# A helical minibinder against a Klebsiella EAL domain-containing protein

Target sequence: MRKFLNVYTSEEEKLRYAIAQGYIVPYYQPLVNGKTGEIYGVEILARWQNTTTPSRSPAEFIPLAERTGLIIPLTRSLMAQVTAQMRPLFNKLPDGFHIGLNISASHINSPTFIDDCLHFQRGFEGKAGFVE

Starting binder, 65 residues: QEPVGSYKEDIKLYLKYAKEYLKKGNMANARAYLLLVELTAAAANDDDDDDDIKEAEALYKKYFE

The site on this Klebsiella protein combined a strand (V25 to P30), neighboring I39 and V42, and a helix bearing Q85, M86, P88, L89 and K92. The binder laid its second helix across this surface, flanked by its first and third.

All structures and all effects on binding were computed rather than measured. Each variant was compared with its parent, the best design at that point, and substitutions always refer to the binder.

## The central helix and the target strand

The L36A variant's predicted affinity fell far below the parent's. Binder L36, midway along helix 2, had rested against target P30, and with alanine no reliable complex emerged. The larger hydrophobic side chain probably helped seat the helix.

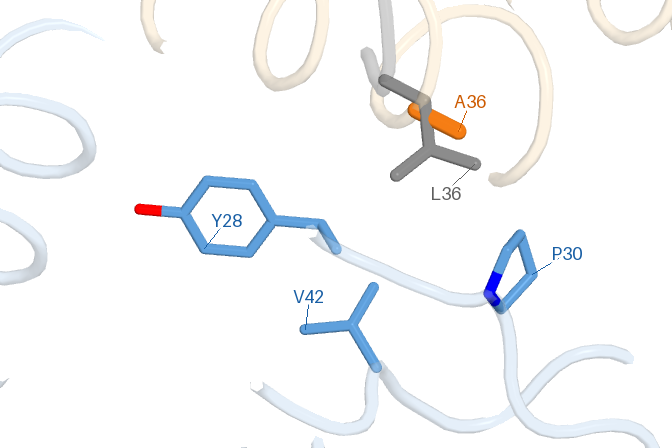
L36A near target Y28, P30 and V42, with the old side chain gray, the new one orange and target residues blue. The close-ups each come from a single predicted structure, whose polar contacts are dashed; the text follows the consensus of the predictions, so the two can differ.

The computed effect of D10S/L39Y/A43S was a large loss of binding. In the parent, D10 formed a salt bridge with target R47, L39 lay among target Y28, Q85, M86 and L89, and A43 met target Q85. The variant could not be placed with confidence. Tyrosine may have overfilled the pocket, although either serine could have contributed.

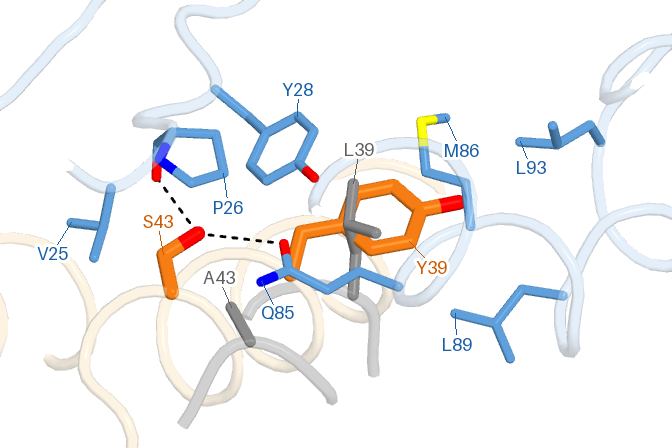
L39Y and A43S near target Y28, Q85, M86 and L89.

The E2K/Y7D variant's modelled affinity was maintained, and the parent was kept. Binder loop position 2 made no lasting contact with either side chain. In helix 1, aspartate gave up the contact between binder Y7 and target V25, apparently at little cost in this background.

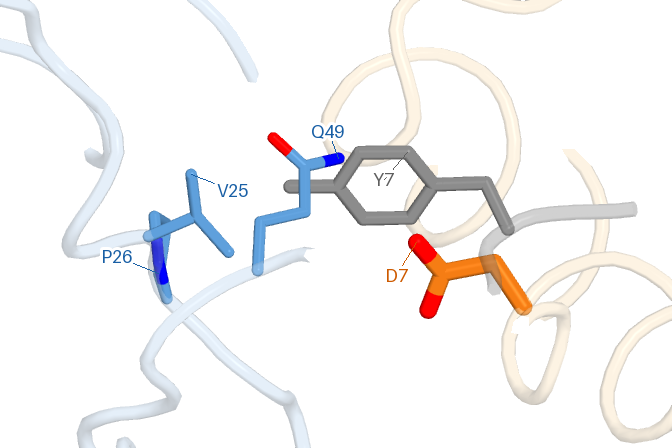
Y7D near target V25, P26 and Q49.

## The target's I39 loop and the binder's first helix

With A32G, predicted affinity appeared higher, and this variant became the parent. Glycine in helix 2 only grazed target I39, against which alanine had packed, and binder N29 lost its hydrogen bond to that residue's backbone. However, binder D10, L36 and A43 gained contacts with target Y27, I39 and Y28, respectively. Removing the methyl group may have let the helices settle differently.

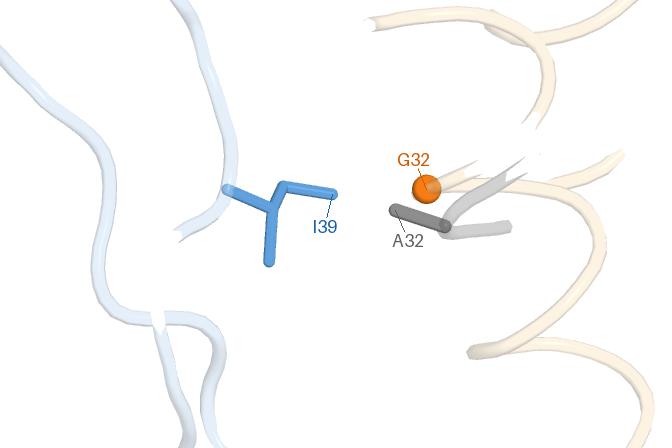
A32G beside target I39.

The D10N/E65V variant's expected affinity stayed level with the parent's, and it was not retained. Asparagine loosened the contact with target Y27, while the binder's terminal residue lost its glancing contact with target K92. The binder shifted, its Y14 gaining a hydrogen bond to the backbone of target Y28 as its A43 stopped packing there, perhaps an even exchange.

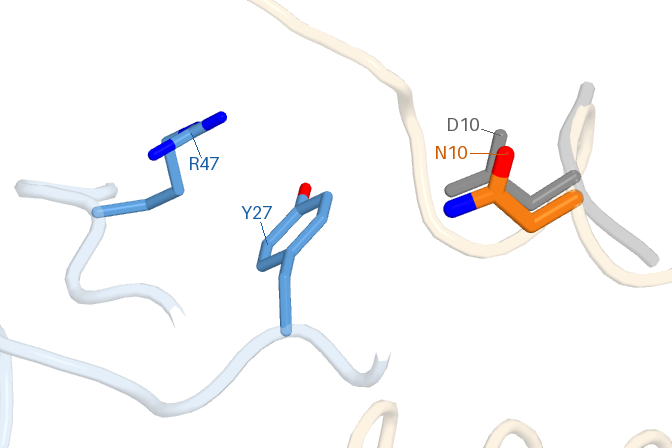
D10N near target Y27 and R47.

D10Y/G32A improved computed target engagement and gave the new parent. Binder Y10 lay against target Y27, as aspartate had, but offered a broad aromatic surface. With alanine restored, binder A32 and N29 engaged target I39 as they originally had, and binder Y14 hydrogen-bonded to the backbone of target Y28. The contacts recently gained by binder L36 and A43 disappeared. Only D10Y now distinguished the design from the start, which suggested that tyrosine supplied the net gain.

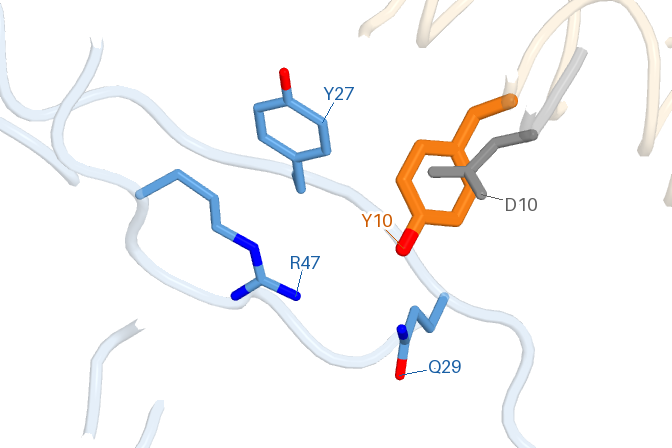
D10Y near target Y27, Q29 and R47.

The Y7Q/T40Q variant's predicted affinity decreased sharply. Binder Y7 had covered target V25 and Y27 and hydrogen-bonded to the P26 backbone, whereas glutamine bonded to target Q49. In helix 2, Q40 reached target Y27 and the Y28 backbone, where threonine had made no stable contact, and binder L36 lost target V42. The new polar contacts apparently could not replace the old fit.

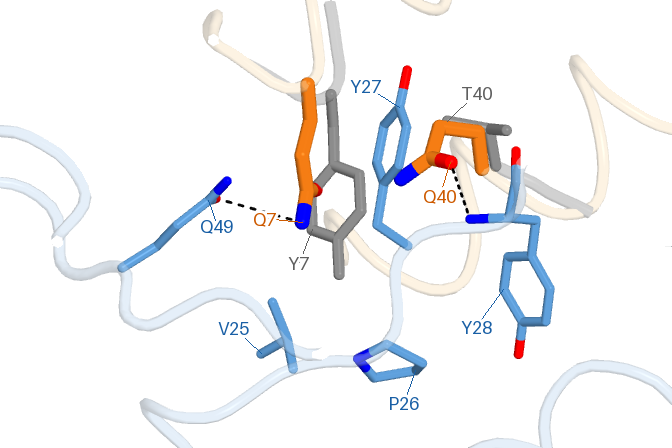
Y7Q and T40Q near target V25, P26, Y27, Y28 and Q49.

## Between the target's strand and helix

The A43L variant's modelled affinity seemed far lower than the parent's. Alanine, late in helix 2, had just brushed target P26, Y28 and Q85. Leucine pressed against target V25, P26 and Y27, and binder Y7 lost its hydrogen bond to the P26 backbone. The added bulk probably intruded where the tyrosine met the strand.

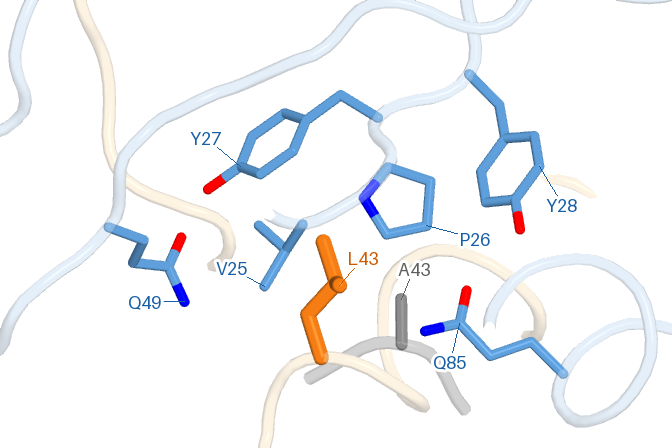
A43L near target V25, P26, Y27, Y28 and Q85.

The L35Q variant's expected affinity sank far below the parent's. Binder L35, in helix 2, had leaned on target K92, and glutamine yielded no dependable binding geometry. Lysine carries a long hydrocarbon stem beneath its charge, which plausibly suited leucine better than a polar amide.

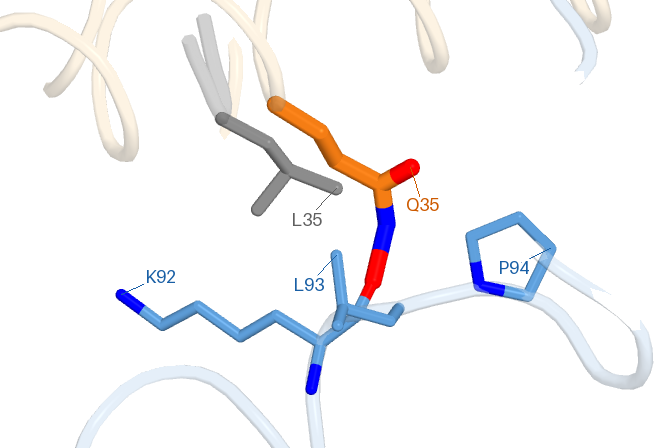
L35Q near target K92, L93 and P94.

Y33M/E38R, both in helix 2, reduced predicted target engagement. Methionine kept tyrosine's contact with target I39 but lost P30. Arginine still lay against target L89, but replaced the salt bridge to target K92 with two neighboring positive charges. Binder L36 also lost target V42. Poorer packing, repulsion or both could have been responsible.

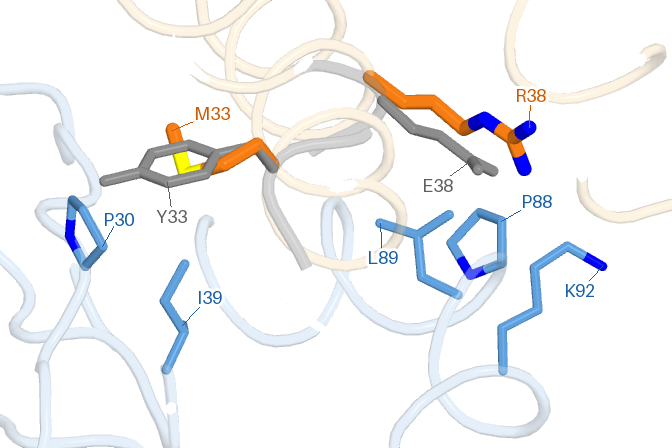
E38R and Y33M near target P30, I39, L89 and K92.

The R31H/L39V/A42I variant's computed affinity increased, and all three helix 2 substitutions were carried forward. Valine preserved leucine's contacts with target Y28, Q85, M86 and L89, while isoleucine extended position 42 beyond target Q85 to P88. Histidine, like arginine, only skimmed target K92, and binder L35 gained target L93. Broader hydrophobic coverage was a plausible cause, though no substitution was tested alone.

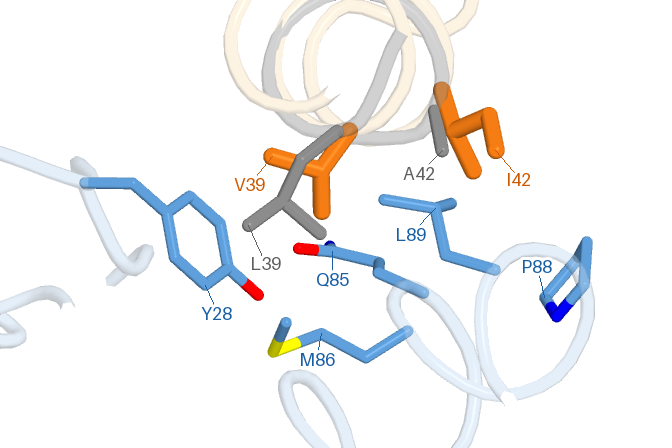
L39V and A42I near target Y28, Q85, M86, P88 and L89.

With A28S/T40Q, predicted affinity appeared far lower. Neither original helix 2 residue had touched the target consistently. Serine hydrogen-bonded to target E38, and glutamine grazed target Y27 and Y28. Meanwhile, binder L36 lost target Y28 and binder V39 lost target M86, suggesting that the central packing had been disturbed.

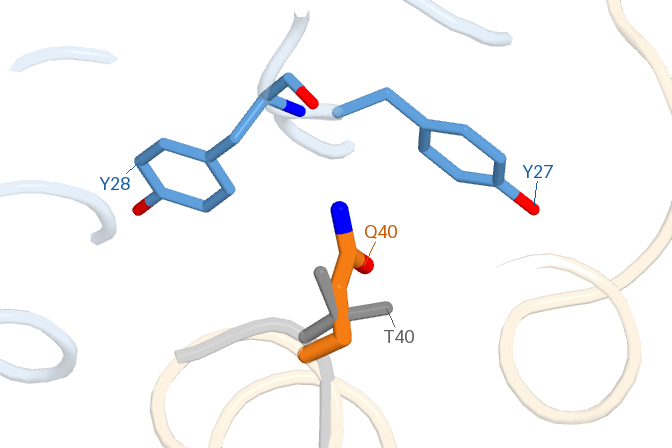
T40Q near target Y27 and Y28.

## The rim and its neighboring contacts

The E38L/D51P variant's modelled affinity stayed level with that of the parent, which was kept. Leucine retained contact with target L89 but gave up the salt bridge to K92. Binder H31 gained target P94 and a hydrogen bond to the K92 backbone, and binder G5 bonded to target R47, while binder L35 lost target L89. These changes may have balanced. Position 51, in helix 3, remained outside the interface.

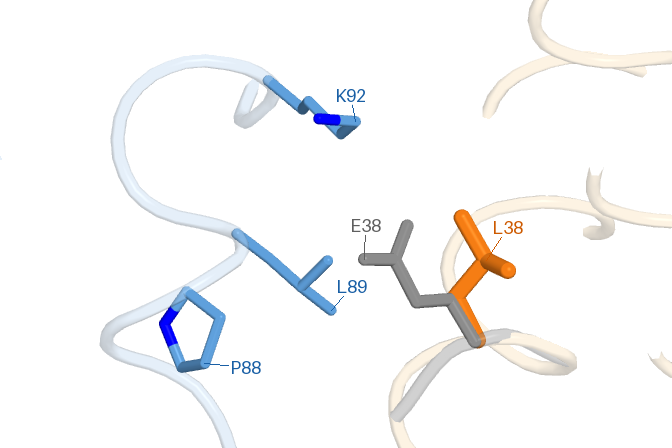
E38L near target P88, L89 and K92.

The predicted effect of S6T/Y7Q/T40Q was greatly reduced binding. Binder loop position 6 lost a faint contact with target Y27, and Q7 exchanged tyrosine's packing and hydrogen bonds along the strand for a light touch on target Q49. Binder Q40 scarcely reached target Y28. As with A28S/T40Q, binder L36 and V39 lost target Y28 and M86, respectively, casting suspicion on the shared substitution.

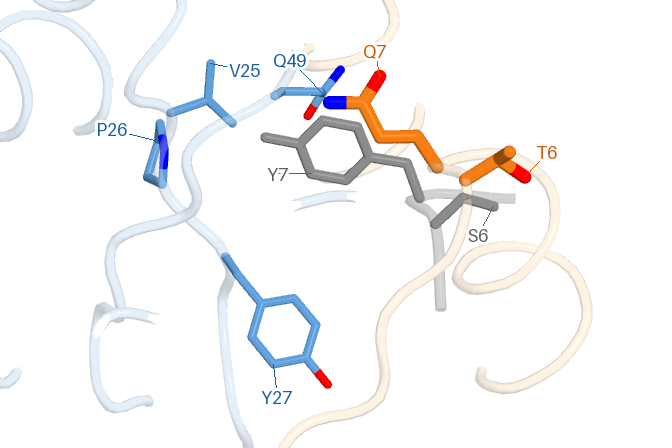
Y7Q and S6T near target V25, P26, Y27 and Q49.

With A28S alone, computed affinity was maintained, and the parent stood. Neither alanine nor serine held a lasting target contact. This pointed to T40Q as the main liability in A28S/T40Q, perhaps because the longer glutamine wedged helix 2 away from the strand.

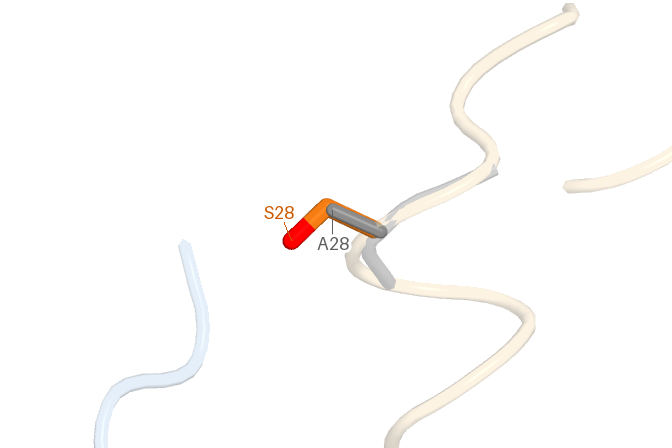
A28S, with no target residue close enough to be drawn.

The E2S/E38L variant's expected affinity seemed the same as the parent's, and it was not adopted. Binder position 2 stayed clear of the target, and leucine again kept target L89 without the K92 salt bridge. Binder H31 gained target P94, and binder I42 gained target L89 as L35 lost it. Nonpolar contact could apparently stand in for the charge pair.

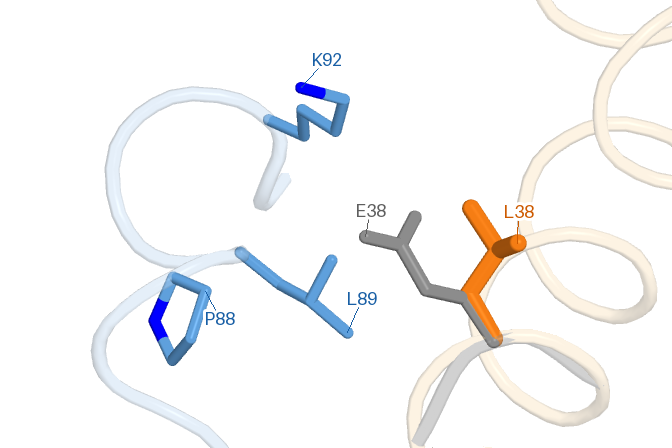
E38L beside target P88, L89 and K92.

The E2S/D51P variant's predicted affinity remained about level, leaving the parent in place. Neither the binder's loop position nor its helix 3 position engaged the target steadily before or after substitution, consistent with their tolerance of change.

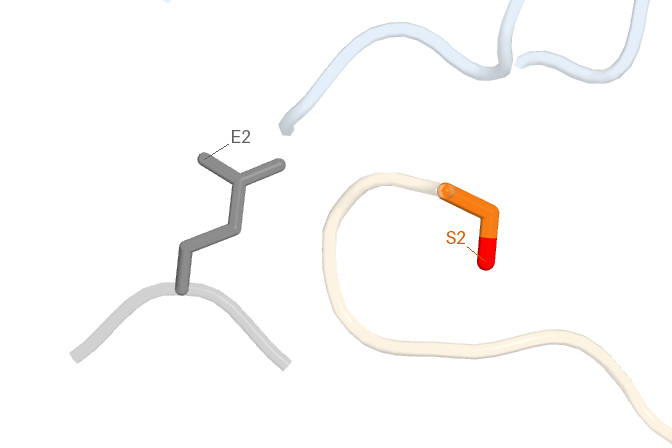
E2S, with the old binder laid onto the new pose and no target residue close enough to be drawn.

Y7I/V39I greatly reduced modelled target engagement. Binder I7 met target Q49 in place of tyrosine's contacts with V25, P26 and Y27. Binder I39 kept valine's partners, but binder L36 lost target V42, while binder Y14 gained a hydrogen bond to target Y27. Losing tyrosine was a plausible cause, since its contacts had grown since Y7D was tolerated, but a poor fit at position 39 could not be excluded.

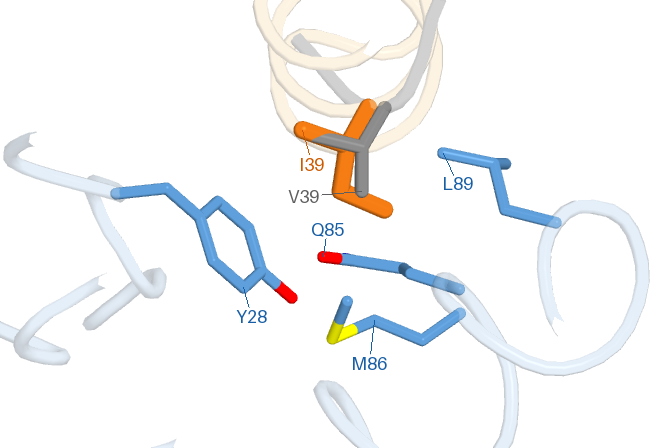
V39I near target Y28, Q85, M86 and L89.

## The whole interface

The best design carried D10Y/R31H/L39V/A42I and was predicted to bind far better than the starting design, with a confidently modelled interface.

Final sequence: QEPVGSYKEYIKLYLKYAKEYLKKGNMANAHAYLLLVEVTAIAANDDDDDDDIKEAEALYKKYFE

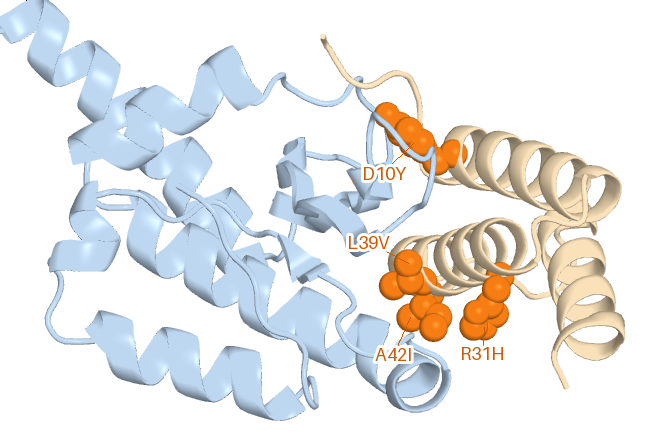
The final complex, with the target pale blue, the binder pale orange and side chains that differ from the start as orange spheres.

The predictions favored a hydrophobic face on binder helix 2: leucine at 35 against target L89, K92 and L93, and leucine at 36 against target Y28, P30 and V42. Valine at 39 and isoleucine at 42, introduced together with H31, covered the target helix from Q85 to L89. Along the target strand, the favored design placed tyrosines at binder positions 7, 10 and 14, each combining ring packing with hydrogen bonding. Binder N29 supplied an amide for the backbone of target G37 and I39, with binder A32 and Y33 packed alongside, and binder Y60 rested on target K92.

Binder position 38 accepted glutamate or leucine, and positions 2, 28 and 51 tolerated the substitutions tried. The predictions argued against shortening L36, making L35 polar, or placing glutamine at 40 or leucine at 43. Less certainly, because these changes came in combinations, they disfavored tyrosine at 39, a positive charge beside target K92, replacing binder Y33, and removing binder Y7 once it was seated along the strand.